Engineer: The target is an acid phosphatase of HAD superfamily subfamily IIIB, from Burkholderiaceae.

Target sequence: MKVIFLDIDGVLNSRRTCIAHNGYPHGFTPDQMKMFDHAAIGLVRDVCRGSGAVIVLSSSWRTLHAAEEVAEALDLPVIDRTPSLAGNRGQEIAAWLAEHPSVQVYAIVDDNSDMLESQRAHFVQTSEEEGLSYSDYVAIKRILNGEDAGHSRKALFWEEA

Starting minibinder: PERDFELLLEYFDDSLDYGVSPEMAAYLFLKQFFDFARTDGFSDAEFRYFLRRFYRKYRHRFR

Computed backbone of the complex, before any changes:
């Protein structure tokens, strides 16, 4: 299967949406749904539809929201969430992958994170200012087609333990 | 490019359906449209064509 490890803050919302809506969402009430970047959500949905990829939440939102709740609210194929570990987000993603050997290809979508060096080619770093952009969406599609199309600006990468 | 432009229009409509003002929805849309145009390497003619289509379709929302 194909997987997108998806953050929410700085991806499906951003400083631009905060300025536009005078706030950041923290749930899925009607007033909060307004505060998401619906183009970002729609672009993620489109890449899932076209590639058959499913979503695993890597977001801090996963500590307060079940995968099924996020899937229903955002109309996205969210099937699971990464485990919460003491280490960095890259280690949490690696732990999930270790339990799911059927994953053929994956992308990581996050605005700011501490990923593993081995994950560099899979990592699409969004801008916290803009959230997921069209160019990020193209990079995700290419990664899910088996290309090394990851890009990061100032991401800290960690060695495998 | 025609397919992805139609997707961006659909997402603009989604924002309106959630109650985002037309001005704010356009603000958010134009950023994605410019990034799309840059990523796909639009000619001047393509840029004007798609931007004009957005304007003609939605200008009534700004009155």
């Amino acid at each position: 299967m194909k997987v997108i490890f998806l953050d929410i803050d700085g991806v499906l919302n951003s400083r631009r949406t905060c300025i536009a809506h005078n706030g950041y969402p923290h749930g899925f009430t009607p007033d909060q749904m307004k505060m998401f970047d619906h183009a970002a959500i729609g672009l993620v949905r489109d890449v899932c539809r076209g590639s058959g990829a499913v979503i695993v939440l890597s977001s801090s939102w996963r500590t307060l929201h079940a995968a099924e709740e996020v899937a229903e609210a955002l109309d996205l194929p969210v099937i699971d969430r990464t485990p919460s570990l003491a280490g960095n987000r890259g280690q949490e993603i690696a732990a999930w992958l270790a339990e799911h050997p059927s994953v053929q290809v994956y992308a990581i979508v996050d605005d700011n994170s501490d990923m593993l060096e081995s994950q560099r080619a899979h990592f699409v770093q969004t801008s916290e200012e803009e959230g997921l952009s069209y160019s990020d969406y193209v990079a995700i599609k290419r990664i899910l087609n088996g290309e090394d199309a990851g890009h990061s600006r100032k991401a800290l990468f960690w060695e495998e333990a | 490019p025609e397919r992805d432009f139609e997707l961006l229009l659909e997402y603009f409509d989604d924002s309106l359906d959630y109650g985002v003002s037309p001005e704010m929805a356009a603000y958010l849309f134009l950023k994605q449209f410019f990034d799309f145009a840059r990523t796909d390497g639009f000619s001047d003619a393509e840029f004007r064509y798609f931007l004009r289509r957005f304007y003609r379709k939605y200008r009534h929302r700004f009155r």

All structures and binding effects here are computed, not measured.

Engineer: With Leu7Phe in the binder, is binding tightened or loosened?

Analyst: Greatly loosened, the predictions say. Leu7, in the binder's first helix, packs against target Asp46. With phenylalanine no reliable pose emerges, so the ring may be too bulky there.

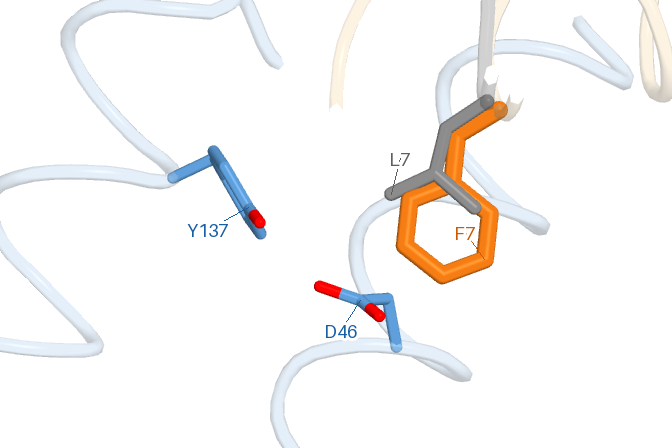
Leu7Phe near target Asp46 and Tyr137, with the old side chain gray, the new one orange and target residues blue. Each close-up shows one of several predicted models, with close polar atoms joined by dashes; some don't hold up in repeat predictions, and the text doesn't count them.

Engineer: What does Tyr18Ile do to the strength of the complex?

Analyst: It is predicted to weaken it. Tyr18, in the first helix, lies against target Met33, Lys34 and His38. The shorter, branched isoleucine misses Met33, and binder Tyr11 loses target Leu43. A ring may cover this patch better.

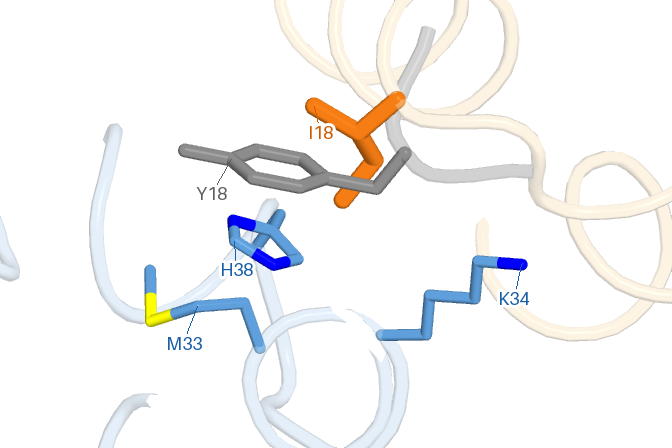
Tyr18Ile with target Met33, Lys34 and His38.

Engineer: Is the Arg3Lys variant a poorer binder than the parent sequence?

Analyst: Yes, poorer in the model. Arg3, early in the first helix, forms a salt bridge with target Asp46. Lysine keeps the charge but hardly makes contact, probably for lack of arginine's reach.

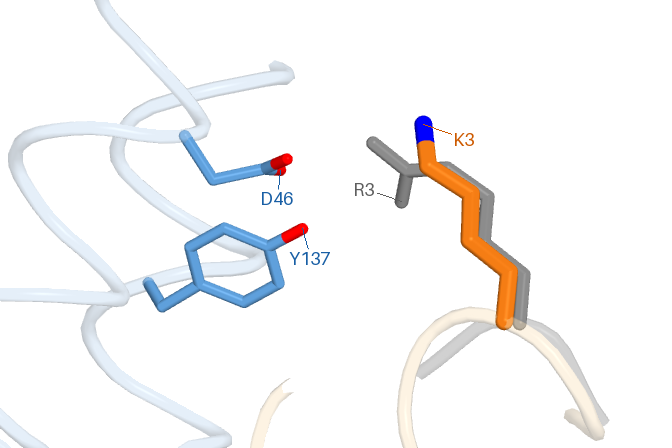
Arg3Lys beside target Asp46 and Tyr137.

Engineer: True or false: Leu28His+Phe36Tyr, both in the second helix, would favor binding.

Analyst: False; it is predicted to disfavor binding. Leu28 rests on target Arg16 and Thr17. Histidine keeps Thr17 and hydrogen-bonds to target Arg16 and His21, while the new tyrosine packs on target Tyr134 as Phe36 does. Binder Tyr27 loses target Ala20, but the contacts give no clear cause.

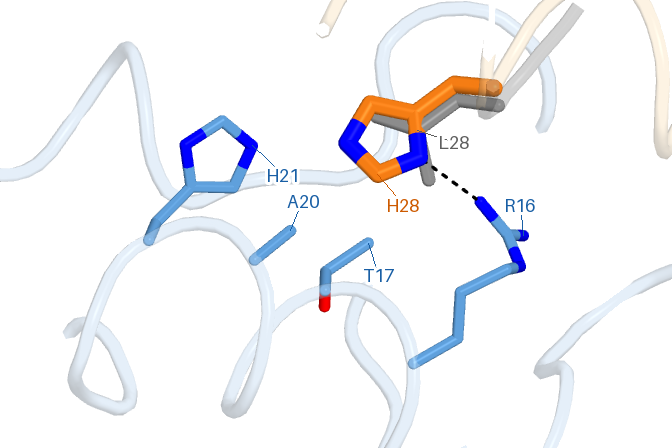
Leu28His among target Arg16, Thr17, Ala20 and His21.

Engineer: Does Asp35Tyr+Phe36Tyr tighten or loosen binding?

Analyst: It loosens predicted binding sharply, leaving no dependable pose. Asp35, in the second helix, hydrogen-bonds to target Ser133 and Ser135 and the backbone of Tyr134 and Ser135. A ring probably cannot replace that compact carboxylate, though neither mutation is isolated.

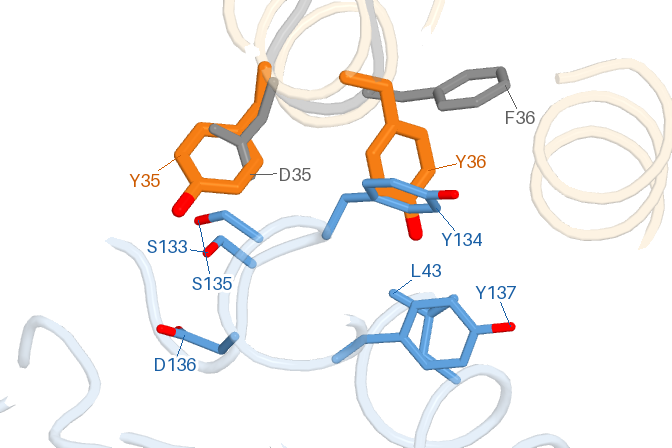
Asp35Tyr+Phe36Tyr laid onto the parent's pose, near target Ser133, Tyr134 and Ser135.

Engineer: How does Asp4Tyr+Leu7Asn affect the strength of the complex?

Analyst: The modelled complex is much weaker, with no trustworthy arrangement. In the parent sequence, first-helix Asp4 hydrogen-bonds to and packs against target Tyr134. Replacing that carboxylate or making position 7 polar could each be responsible.

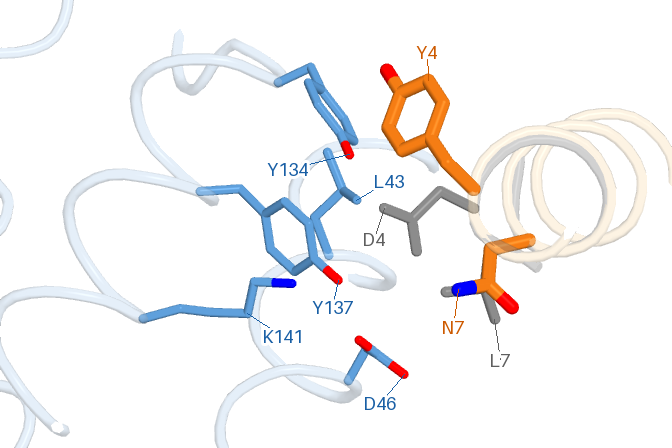
Asp4Tyr+Leu7Asn laid onto the parent's pose, near target Asp46 and Tyr134.

Engineer: Is Asp35Pro+Phe36Tyr a poorer binder than the parent sequence?

Analyst: Yes, far poorer by prediction, and it cannot be placed with confidence. Proline lacks Asp35's hydrogen-bonding side chain and tends to break helices, although Phe36Tyr may contribute too.

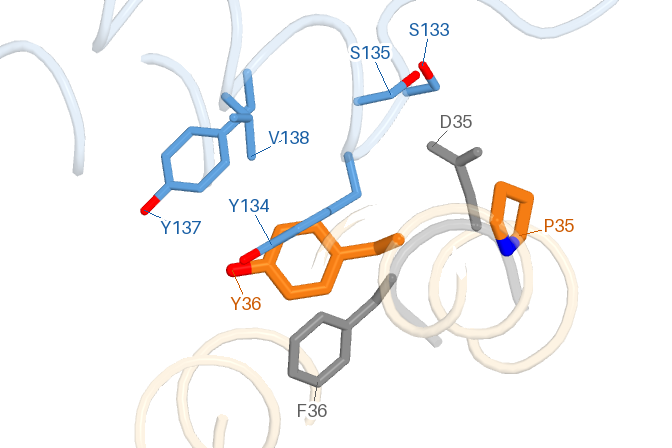
Asp35Pro+Phe36Tyr laid onto the parent's pose, by target Ser133, Tyr134 and Ser135.

Engineer: True or false: Leu7Ile+Tyr27His would favor binding.

Analyst: False; binding is expected to suffer. Isoleucine still meets target Asp46, and binder Tyr11 gains target His38. In the second helix, histidine keeps Tyr27's hydrogen bond to target Arg16 but loses its packing on Arg16 and Ala20. Either the smaller ring or isoleucine's branching could matter.

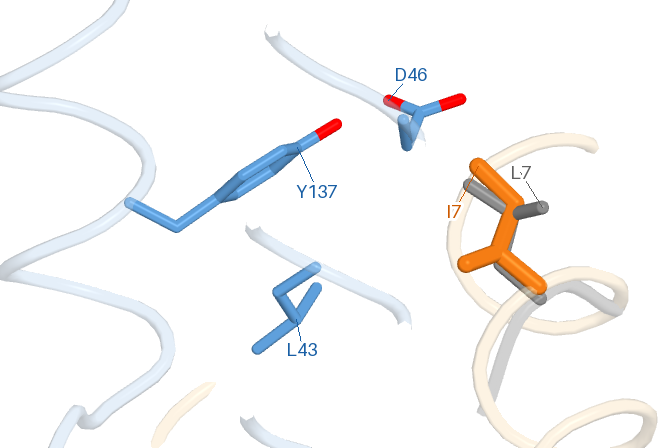
Leu7Ile near target Leu43, Asp46 and Tyr137.

Engineer: With Gln32Leu+Phe36Ala, is binding tightened or loosened?

Analyst: Much loosened, judging by a prediction that finds no convincing pose. Second-helix Gln32 packs on target Ala39 and Ser133 and hydrogen-bonds to the backbone of Leu132 and Tyr134. Leucine cannot make those bonds, and alanine removes the ring covering Tyr134. The effects cannot be separated.

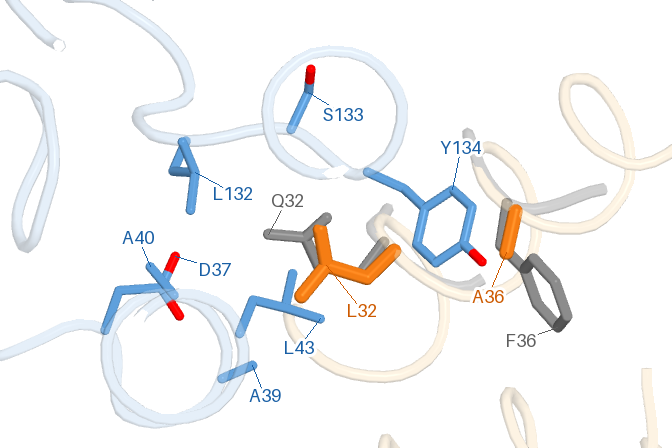
Gln32Leu+Phe36Ala near target Ala39, Leu132, Ser133 and Tyr134.

Engineer: What does Tyr18His+Leu28Gln do to the complex?

Analyst: It strengthens it greatly in the model, and becomes the parent sequence. His18 keeps a ring against target Met33 and His38 but gives up Lys34. Gln28 leaves target Arg16 and only grazes Thr17, Phe36 and Asp37. Binder Met24 gains target Thr17, while binder Tyr27, Lys31 and Gln32 lose some packing. Glutamine may suit these polar surroundings, but the contacts don't explain the gain, and neither mutation can take sole credit.

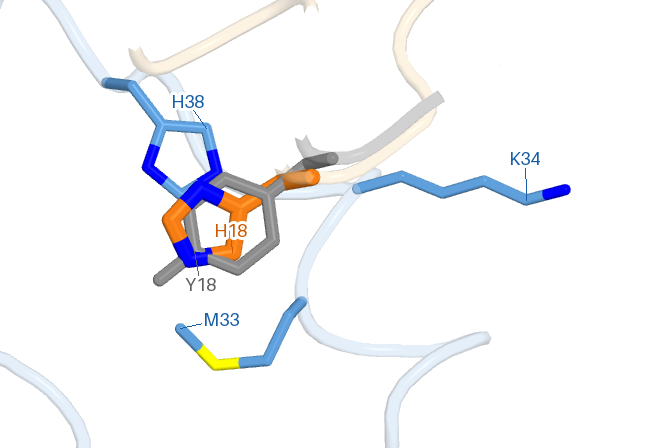
Tyr18His with target Met33, Lys34 and His38.

Engineer: Is Leu7Tyr a poorer binder than this new parent sequence?

Analyst: Yes, it is predicted to be far poorer. As with phenylalanine, no credible pose remains, suggesting little room for a ring beside target Asp46.

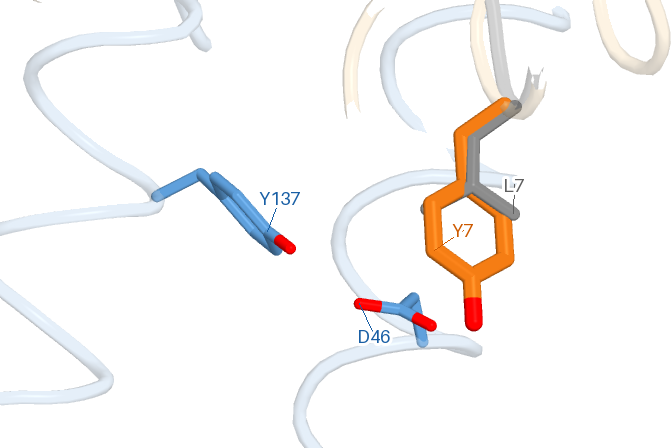
Leu7Tyr laid onto the parent's pose, near target Asp46 and Tyr137.

Engineer: True or false: Phe36Leu would favor binding.

Analyst: False; computed binding is about the same, so it is not kept. Leucine takes over the packing on target Tyr134, and binder Gln28 settles against target Asp37. Position 36 apparently needs no aromatic ring.

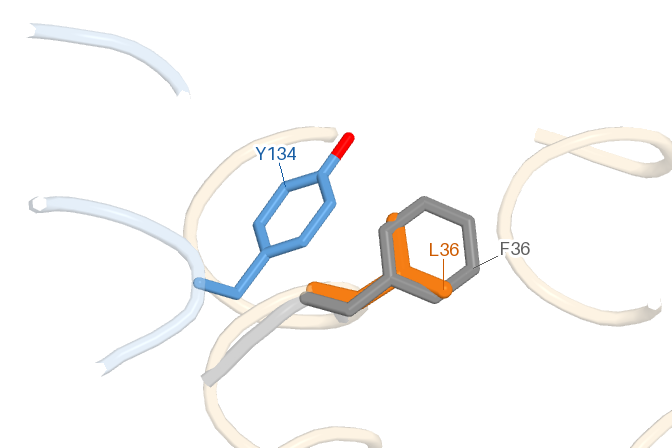
Phe36Leu against target Tyr134.

Engineer: Does Leu7Val tighten or loosen binding?

Analyst: It loosens predicted binding a great deal, although valine still touches target Asp46. Binder Met24 trades target Thr17 for His21, and binder Lys31 comes close to the like-charged target Arg16. The shorter side chain may let the whole binder shift.

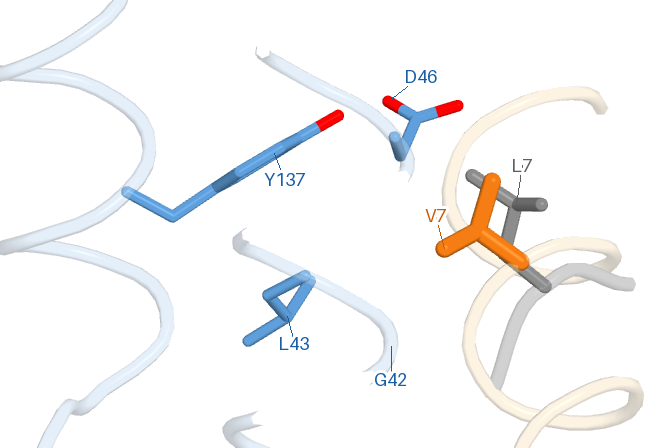
Leu7Val near target Gly42, Leu43, Asp46 and Tyr137.

Engineer: What does Asp4Glu+Val20Phe do to the strength of the complex?

Analyst: It weakens the modelled complex severely. The longer Glu4 packs on target Tyr134 but loses the hydrogen bond. Val20, in the loop between the helices, touches target Lys34; phenylalanine spreads across His21, Lys34 and His38. Meanwhile binder Met24 loses target Thr17, and binder Tyr27 its bond to target Arg16, so the ring may displace its neighbors. Either mutation could be costly.

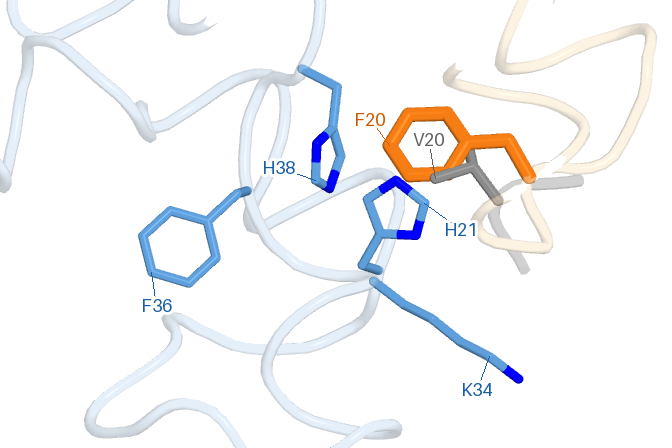
Val20Phe among target His21, Lys34, Phe36 and His38.

Engineer: Is Tyr11Val+Val20Thr a poorer binder than the parent sequence?

Analyst: Yes, far poorer as computed. First-helix Tyr11 covers target Ala39, Gly42 and Leu43 and hydrogen-bonds to the Gly42 backbone. Valine loses Leu43 and that bond, while the more polar Thr20 only brushes target Lys34 and His38. A new salt bridge from binder Asp14 to target Arg45 evidently doesn't compensate.

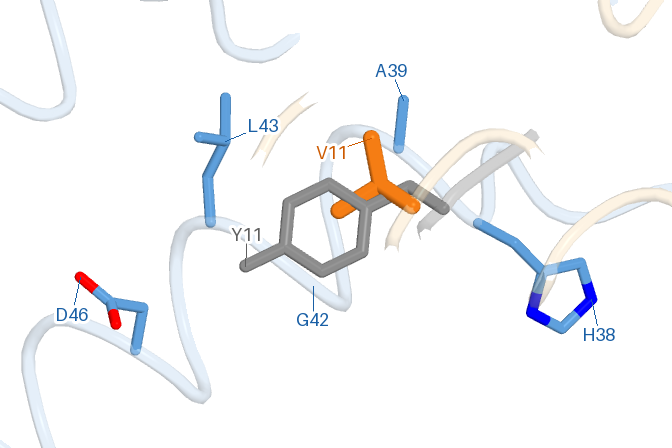
Tyr11Val near target Ala39, Gly42 and Leu43.

Engineer: True or false: Met24Glu would favor binding.

Analyst: True, by prediction, and it joins the parent sequence. Met24, in the second helix, packs on target Arg16, Thr17 and Ala20. Glutamate keeps only Ala20, and binder Tyr27 loses its hydrogen bond to Arg16. Negative charge near that arginine may help, but no salt bridge appears, so the contacts leave the gain unexplained.

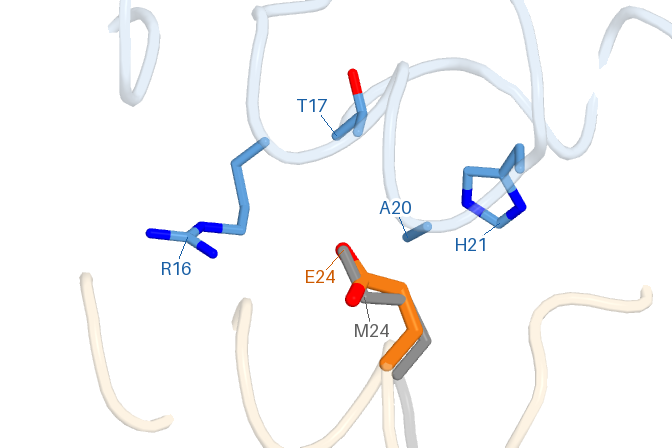
Met24Glu near target Arg16, Thr17, Ala20 and His21.

Engineer: With Ser15Ala, is binding tightened or loosened?

Analyst: Seemingly neither, in the model, so the parent sequence stands. First-helix Ser15 scarcely reaches target His38, whereas alanine packs against it. Binder Gln28 gains hydrogen bonds to the target backbone at Phe36 and His38, but binder Val20 loses target His21, and binder Glu24 moves from Ala20 to His21. These shifts may cancel.

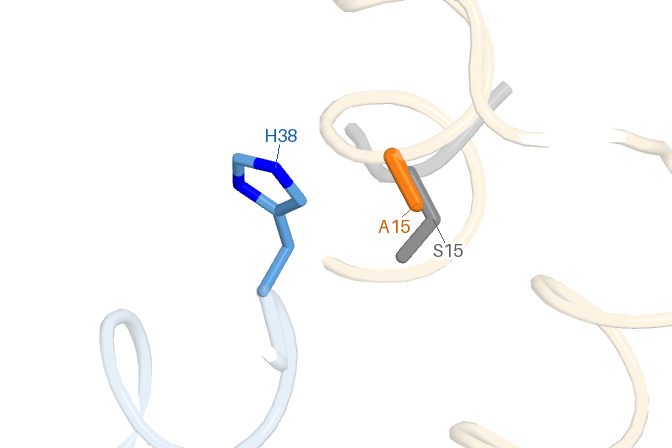
Ser15Ala beside target His38.

Engineer: What does Phe36Met+Asp40His do to the complex?

Analyst: Nothing notable is predicted, and neither is kept. Methionine preserves the packing on target Tyr134. Second-helix Asp40 hardly contacts that tyrosine, while histidine packs against it and adds a hydrogen bond, without apparent benefit.

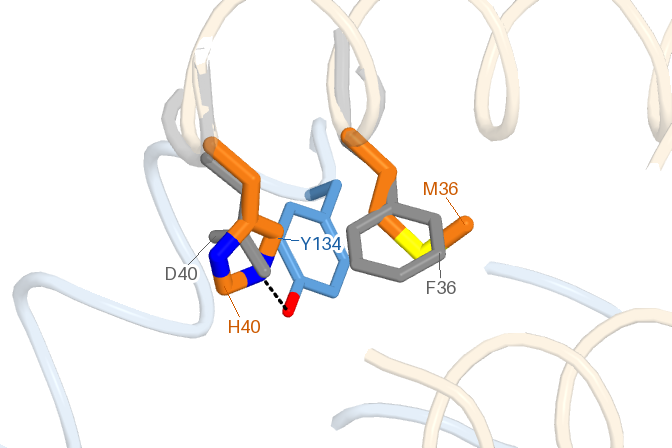
Phe36Met+Asp40His around target Tyr134.

Engineer: Is Tyr11Thr+Phe36Met a poorer binder than the parent sequence?

Analyst: No, it is predicted to be about equivalent, and is not carried forward. Thr11 retains only target Ala39, and Met36 packs on target Tyr134. Binder Asp14 gains a salt bridge to target Arg45 and binder Asp40 a hydrogen bond to Tyr134, perhaps offsetting the loss. Tyr11 thus looks replaceable, which casts suspicion on Val20Thr in the earlier pair without proving it.

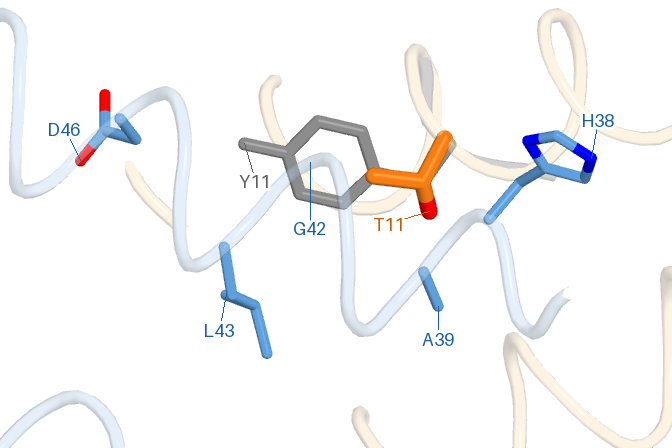
Tyr11Thr near target Ala39, Gly42 and Leu43.

Engineer: Which design is best overall?

Analyst: The one carrying Tyr18His+Met24Glu+Leu28Gln, predicted to bind far better than the start, with a confidently modelled interface.

Final sequence: PERDFELLLEYFDDSLDHGVSPEEAAYQFLKQFFDFARTDGFSDAEFRYFLRRFYRKYRHRFR

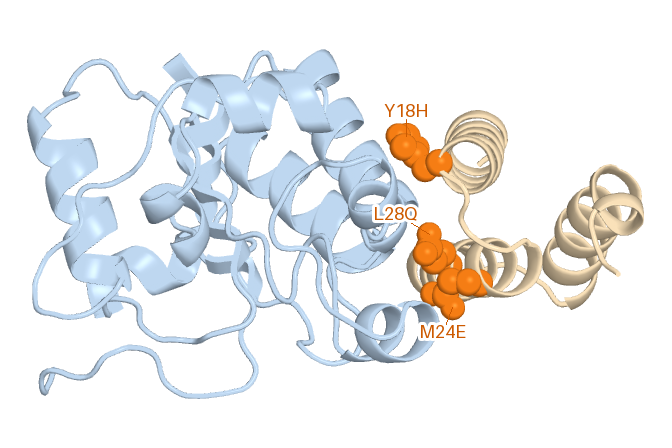
The final complex, with the target pale blue, the binder pale orange and the mutated side chains as orange spheres.

Engineer: What does this target want from a binder?

Analyst: At target Asp46, the predictions favor arginine at binder position 3 for the salt bridge and leucine at 7 for packing. Avoid lysine at 3, and aromatic rings or valine at 7.

Around target Leu132 to Ser135, they favor keeping the hydrogen bonds of binder Asp4, Gln32 and Asp35, though these were changed only in pairs. Position 36 covers target Tyr134 with phenylalanine, leucine or apparently methionine; every variant with tyrosine or alanine there fares worse, always alongside another mutation.

Against target Met33 and His38, they favor a ring at 18 over isoleucine, with histidine paired with Gln28 doing best. Near target Arg16 and Ala20, they favor glutamate over methionine at 24 and, more tentatively, keeping Tyr27 and the loop's Val20. Binder positions 11, 15 and 40 look more forgiving. Avoid adding contacts for their own sake, since both predicted improvements come with less packing.